# Nanobody mutations against a STAS domain protein

The target is a STAS domain-containing protein from Gammaproteobacteria.

Target sequence: MLEIKQNGAVLQFVGELNCHTVVAHWPFKLLATMPKQAVFDLGGLLHVDTAGLAWLIQQLAKAQQLGISLKFQQMPEQLRSLANVSDVLALLPTD

Starting nanobody, numbered sequentially: QVQLQESGGGLVQPGGSLRLSCAASGTISISSSMGWYRQAPGKERELVASILRNGNEIYAESVEGRFTISRDNVKNTLYLQMNSLKPEDTAMYYCRDYRTQSWGQGTQVTVSS

Computed backbone of the complex, before any changes:
Amino acid sequence: MLEIKQNGAVLQFVGELNCHTVVAHWPFKLLATMPKQAVFDLGGLLHVDTAGLAWLIQQLAKAQQLGISLKFQQMPEQLRSLANVSDVLALLPTD
Amino acid sequence: QVQLQESGGGLVQPGGSLRLSCAASGTISISSSMGWYRQAPGKERELVASILRNGNEIYAESVEGRFTISRDNVKNTLYLQMNSLKPEDTAMYYCRDYRTQSWGQGTQVTVSS
């Protein structure tokens, strides 16, 4: 349903990020163990709902508190559209 | 033209509570996606809590369980209820409207014995 695989400083997300799948990653302990420059590779996300979007924004806030520079890569168009209609696209650290 | 006015800050002892208000006027609708941010001296402004258009709430982990974001459409006001306050919560608190990227002028919260 959702897999998160680490390759060095990159976390690869595969599957669905939604109100059902985020529960297993609350809190998201893996983020605290990442290098100071970390990347979420979102290209494998098939669908994201507003709970998944909220979870991503929470991880940005957590990364800032931990001193980790967090970037998003390969954001799917479905996620970009959701962020846009939710007025939070400008908050996301792409590219 | 667009106005966000925070109030409710002050000096409070550790363990105390405060409720911040952010009155919106002009082109800002309180039902849009909005958030509370804070900035402590020497630090970058950081997210505290957000409430999205659909009502979803987002909290920084450092405040989760202690702070509650809410809004009142009749009063056109965004709120932040802050309980179990800690010295680490000391900061200037700002509200932000995400659609217009508008900020308030801030209200100071100081948690000290």
């Amino acid at each position: 349903m959702l897999e998160i695989k680490q390759n060095g400083a990159v976390l690869q997300f595969v599957g669905e990020l939604n109100c059902h799948t985020v529960v297993a990653h609350w809190p998201f302990k893996l983020l605290a163990t990442m290098p100071k420059q970390a990347v979420f590779d979102l290209g494998g996300l098939l669908h994201v709902d507003t709970a998944g979007l909220a979870w991503l924004i929470q991880q940005l806030a957590k990364a800032q508190q931990l001193g980790i520079s967090l970037k998003f890569q390969q954001m799917p168009e479905q996620l970009r559209s959701l962020a846009n209609v939710s007025d939070v696209l400008a908050l996301l650290p792409t590219d | 033209q667009v106005q966000l006015q925070e109030s409710g800050g002050g000096l409070v002892q550790p363990g105390g509570s405060l409720r911040l208000s952010c009155a919106a006027s002009g082109t800002i609708s309180i039902s849009s996606s909005m958030g509370w941010y804070r900035q402590a001296p020497g630090k970058e402004r950081e997210l505290v809590a957000s409430i999205l258009r659909n009502g979803n709430e987002i909290y920084a982990e450092s405040v989760e369980g202690r702070f509650t974001i809410s809004r009142d459409n009749v009063k056109n006001t965004l709120y932040l209820q802050m309980n179990s306050l800690k010295p680490e919560d000391t900061a200037m608190y700002y509200c932000r409207d995400y659609r217009t990227q508008s900020w308030g002028q801030g209200t100071q919260v100081t948690v000290s014995s």

All structures and outcomes here are computational predictions, untested by experiment.

## The CDR3 loop and the core of CDR2

Round 1 tried R99->K in the nanobody's CDR3, where arginine lay against target D87. Predicted binding was essentially unchanged, and the starting design remained the incumbent, the best design so far. Lysine also rested on D87, probably because it offers similar charge and reach.

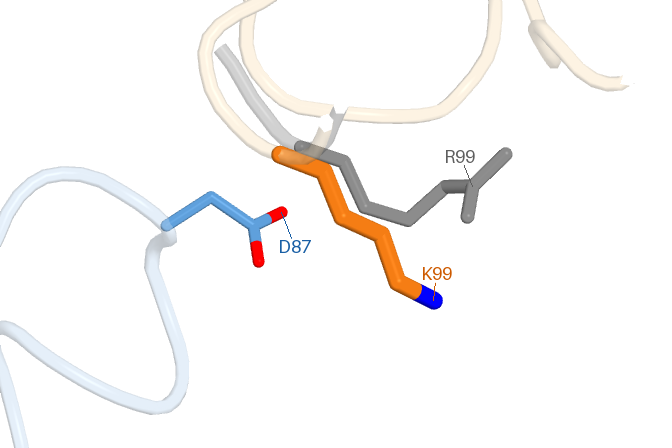
R99->K beside target D87, with the old side chain gray, the new one orange and target residues blue. Dashes in these pictures mark polar contacts in a single prediction; a bond that most other predictions lack is treated as absent in the text.

Round 2 made S50->F at a CDR2 serine with no lasting target contact. The result was a large predicted loss, with no reliable binding pose. The ring may have lacked room among this design's other side chains.

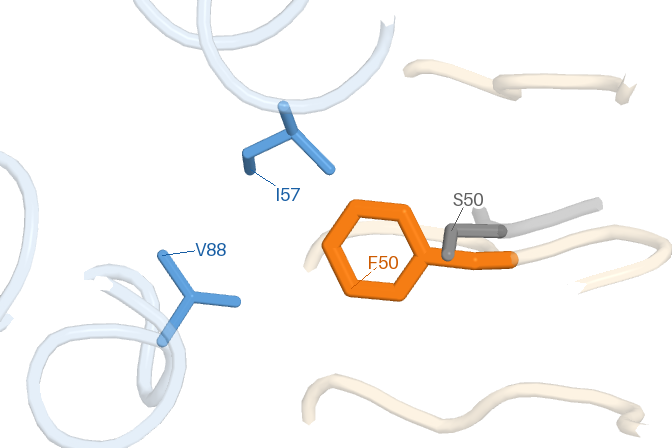
S50->F with target I57 and V88.

Round 3 tested L52->F, at a CDR2 leucine that only brushed target S86 and V88. This variant was predicted to bind far worse and could not be placed with confidence. A rigid ring may fit poorly where leucine sat.

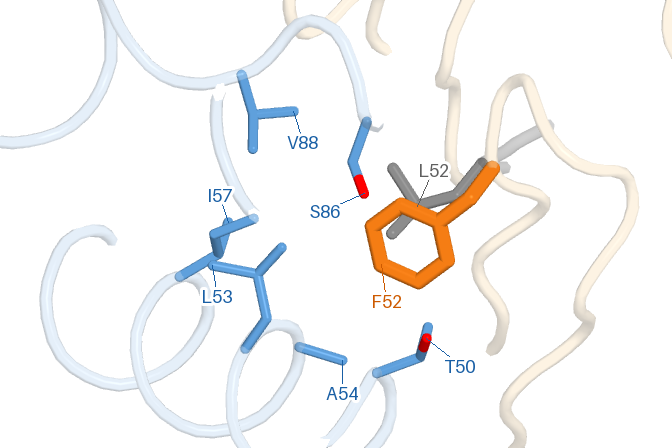
L52->F among target T50, L53, A54, I57, S86 and V88.

Round 4 combined I58->S/Y98->F. In CDR2, I58 had packed against target A54, I57 and Q58, while Y98 in CDR3 had covered target D87, V88 and L91. The pair gave a large predicted gain and became the incumbent. S58 only grazed the target, F98 settled on target I57, V88 and L91, and nanobody S32 gained a hydrogen bond to target D87. Dropping the hydroxyl plausibly suited that nonpolar patch, although neither mutation was tested alone.

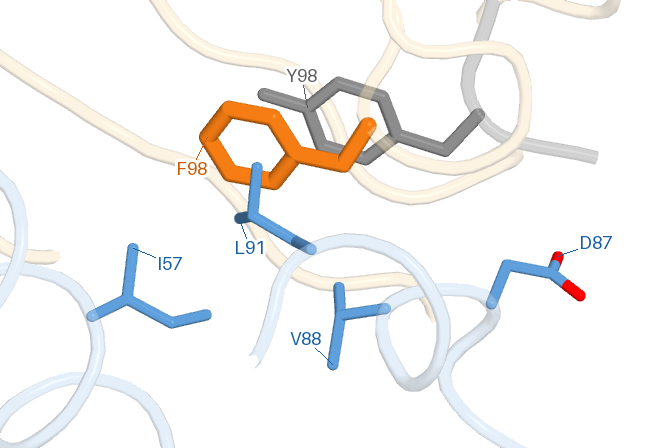
Y98->F with target I57, D87, V88 and L91.

## The loops facing target D87 and T50

Round 5 introduced R53->H/R96->W/R99->H. Nanobody R53 had formed a salt bridge with target D87, R99 had packed on D87 with a hydrogen bond between their backbones, and R96 had grazed target L91. The set was predicted to impair binding severely, and no dependable pose emerged. Removing two positive charges beside an aspartate is a possible cause, as is the bulky tryptophan.

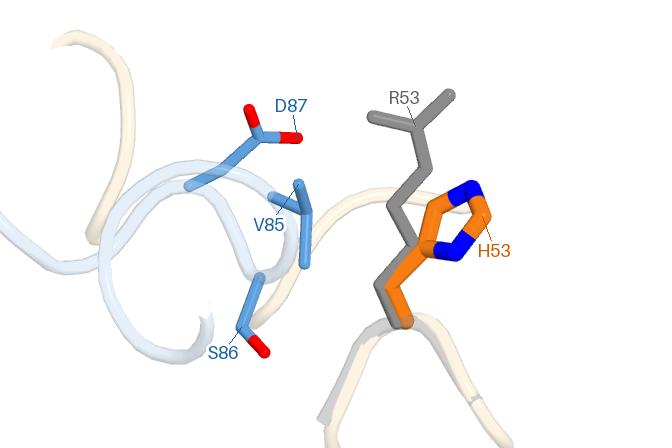
R53->H overlaid on the incumbent's pose, with target V85, S86 and D87.

Round 6 changed CDR2 with N54->R/N56->S/Y59->V. Both asparagines had touched target T50, N54 through a hydrogen bond, and Y59 had skimmed target W26 and Q58. A large predicted loss followed. S56 and V59 made new hydrogen bonds, but R54 kept only its packing on T50, and nanobody S32 lost its bond to target D87. The new bonds apparently could not compensate.

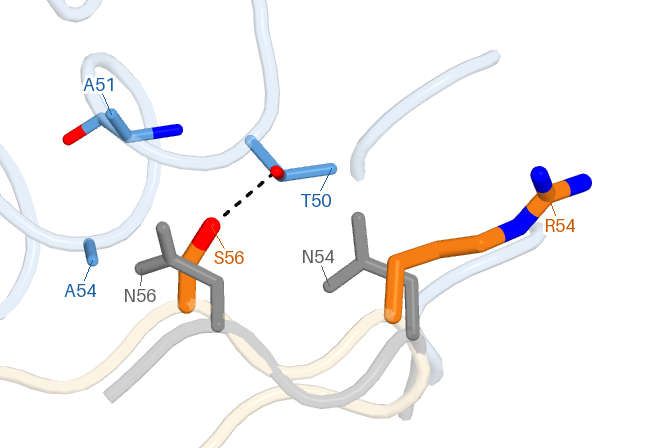
N54->R/N56->S near target T50, A51 and A54.

Round 7 tried N56->F alone, replacing an asparagine that rested on target T50. It was predicted to bind better and took over as incumbent. The ring spread across target T50, A51 and A54, whose small side chains likely leave a shallow helical surface suited to a flat hydrophobic group.

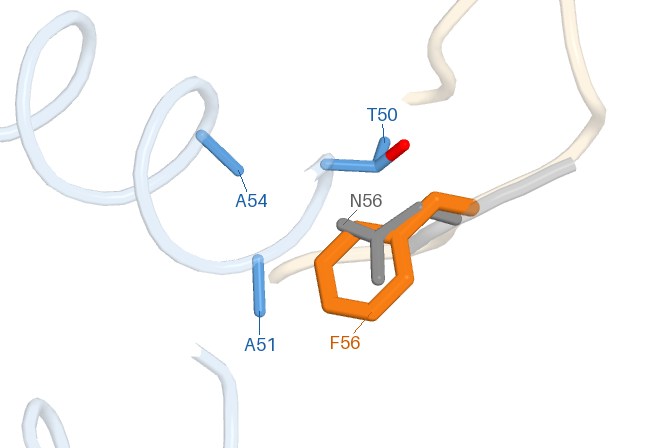
N56->F with target T50, A51 and A54.

Round 8 paired S50->F/R99->K. Nanobody S50 still had no steady contact, and R99 still lay on target D87. Predicted binding stayed about level, so the pair was not kept. K99 preserved the arginine's contacts, and F50 packed against target A54, I57 and Q58, while framework L47 lost its hold on the last two. I58 had covered those same three residues in the starting design, so shrinking it may have made the room that F50 lacked in round 2.

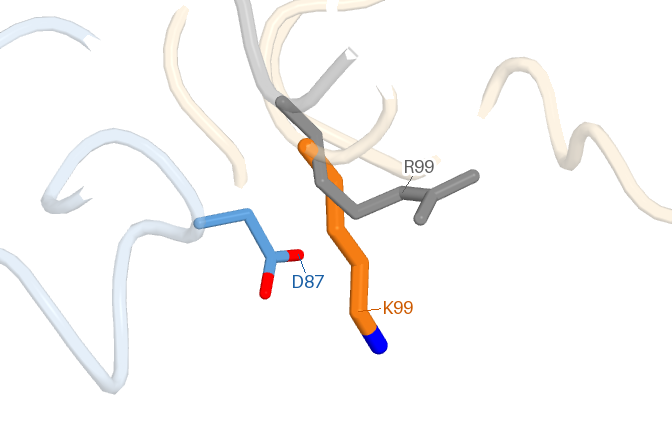
R99->K next to target D87.

## CDR1 and its neighbors

Round 9 made S33->F/F98->Y. In CDR1, S33 had hydrogen-bonded to the backbone of target S86, and F98 had packed on target I57, V88 and L91. The variant was predicted to bind far worse. It adopted a different pose, with F33 spread over a broad patch and Y98 moved to target A54 and I57. Broad packing by one residue apparently did not make up for the original arrangement.

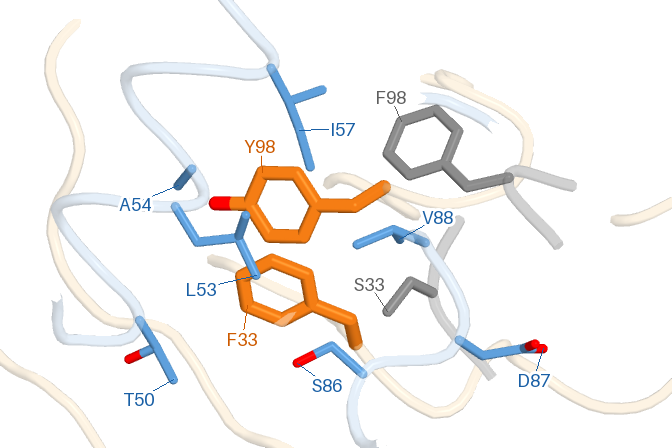
S33->F/F98->Y with target T50, L53, A54, I57, S86, D87 and V88.

Round 10 tested S32->K/S33->I/Y59->F. The nanobody's S32 had hydrogen-bonded to target D87, S33 to the backbone of target S86, and the backbone of Y59 to target W26. The predicted loss was large, with no credible pose. Larger CDR1 side chains may have crowded the target while removing both serine bonds.

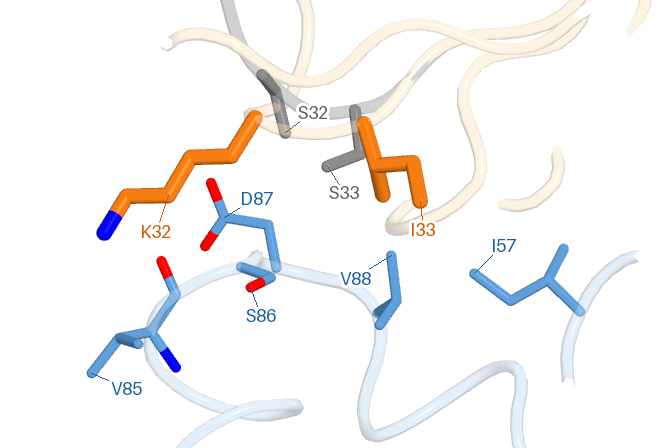
S32->K/S33->I superimposed on the incumbent's pose, with target I57, V85, S86, D87 and V88.

Round 11 brought together S33->N/L52->F/N54->S. S33 had bonded to target S86, L52 had packed on target L53 and A54, and N54 had bonded to target T50. These mutations were predicted to impair binding greatly, leaving the pose uncertain. L52->F had been damaging alone in round 3, so this says little about the other two.

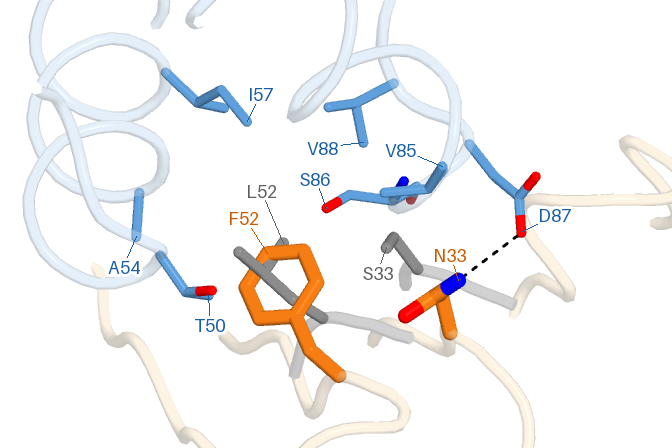
S33->N/L52->F with target T50, A54, I57, V85, S86, D87 and V88.

## CDR2 along the target helix

Round 12 tried S58->E/Y59->K. Nanobody S58 had lightly touched target W26 and A54, and Y59 had made its backbone bond to W26. Again there was a large predicted loss. E58 only grazed target Q58, and K59 made no lasting contact, suggesting that neither new charge found a partner on the target.

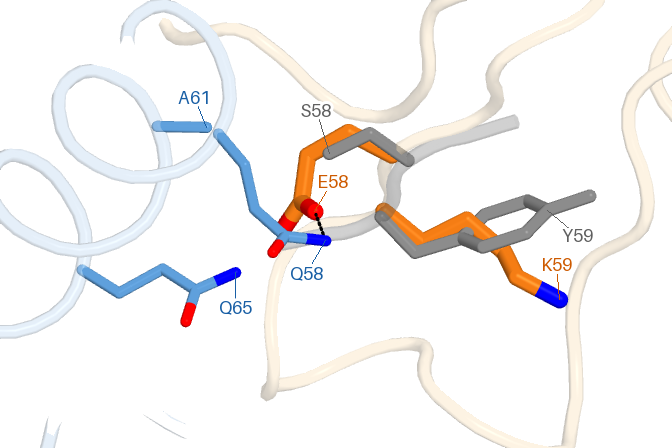
S58->E/Y59->K with target Q58, A61 and Q65, the earlier nanobody laid onto the new pose.

Round 13 made N54->H/F56->N, altering the nanobody's hydrogen bond to target T50 and its ring over target T50, A51 and A54. The variant was predicted to bind much worse. The pose shifted, H54 merely packed on T50, and N56 bonded to T50 but no longer covered the alanines. Giving up the ring probably contributed, in line with round 7.

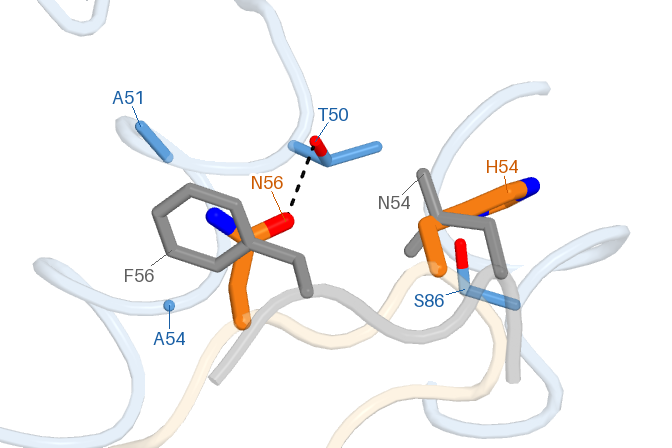
N54->H/F56->N near target T50, A51, A54 and S86.

## Around target D87 and Q58

Round 14 tested S32->Y, at the CDR1 serine hydrogen-bonded to target D87. This single mutation caused a large predicted loss. Tyrosine made only glancing contact with D87, and its bulk may have been hard to accommodate beside that loop.

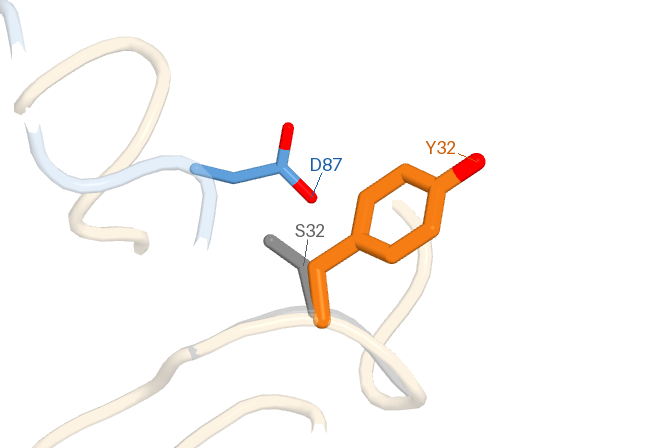
S32->Y beside target D87.

Round 15 combined S32->N/S50->F/R99->K. Nanobody S32 and R99 had both engaged target D87, while S50 had no steady contact. The trio was predicted to improve binding and became the incumbent. F50 packed on target A54, I57 and Q58, and K99 stayed against D87. N32 only brushed D87, but neighboring S33 now packed against it and bonded to it through its backbone. Since the other two mutations were neutral together in round 8, S32->N appears to have made the difference in this setting, perhaps by letting S33 move closer. Losing the S32 bond was therefore unlikely to be the whole problem in round 14.

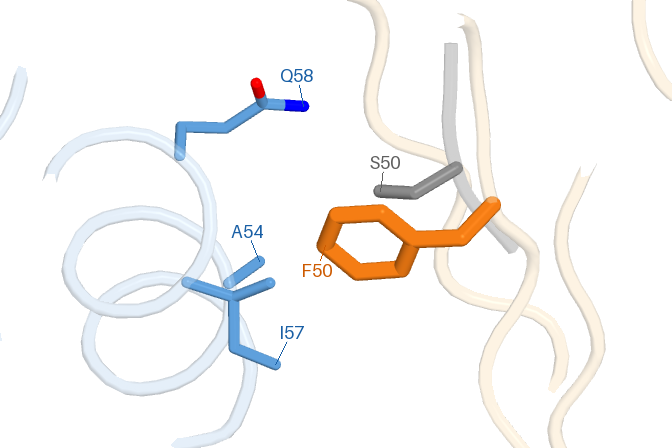
S50->F with target A54, I57 and Q58.

Round 16 introduced I28->S/F56->N/S58->G. In CDR1, I28 had no steady contact, whereas F56 had covered target T50, A51 and A54, and S58 had hydrogen-bonded to target Q58. The variant was predicted to bind far worse. S28 stayed clear of the target, N56 bonded to T50 and the A51 backbone, and G58 only skimmed Q58. Nanobody S33 also lost its contacts with target D87. Polar bonds at position 56 again seemed a poor substitute for the ring, though the mutations were not separated.

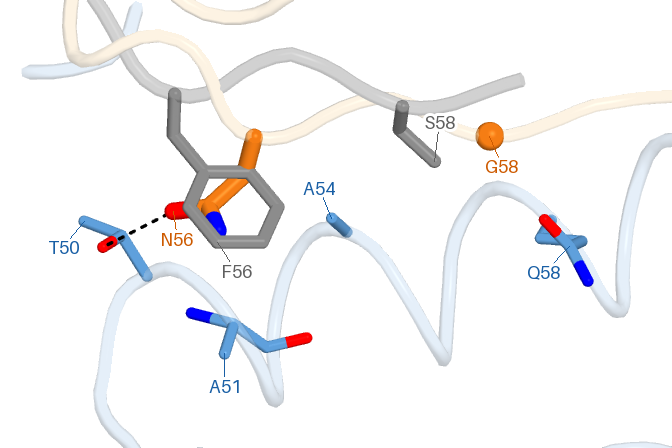
F56->N/S58->G with target T50, A51, A54 and Q58.

## What the target wants from a binder

The best design came from round 15 and carried S32->N/S50->F/N56->F/I58->S/Y98->F/R99->K. Its interface was modelled with confidence, and it was predicted to bind far better than the starting nanobody.

Final sequence: QVQLQESGGGLVQPGGSLRLSCAASGTISISNSMGWYRQAPGKERELVAFILRNGFESYAESVEGRFTISRDNVKNTLYLQMNSLKPEDTAMYYCRDFKTQSWGQGTQVTVSS

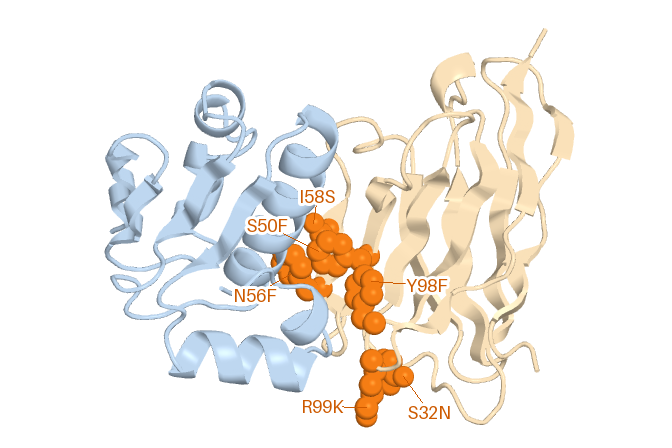
The final complex, with the target pale blue, the nanobody pale orange and side chains that differ from the start as orange spheres.

The predictions favor phenylalanines on the target's largely nonpolar helical surfaces: nanobody F56 over target T50, A51 and A54, and F98 against target V88 and L91. F50 fitted against target A54, I57 and Q58 in designs with a small serine at nanobody position 58, though it showed no benefit of its own.

Around target S86 and D87, they favor compact polar residues at nanobody positions 32 and 33, the R53 salt bridge, and lysine or arginine at 99. Nanobody N54 and S58 supplied hydrogen bonds to target T50 and Q58, and framework residues 44 to 47 rested on target A61, Q64 and Q65.

The clearest things to avoid are tyrosine at nanobody position 32, phenylalanine at 52, and F50 alongside I58. Replacing S33, R53, N54 or Y59, or putting a charge at 58, also went with predicted losses, but only in combinations, so those warnings are less certain.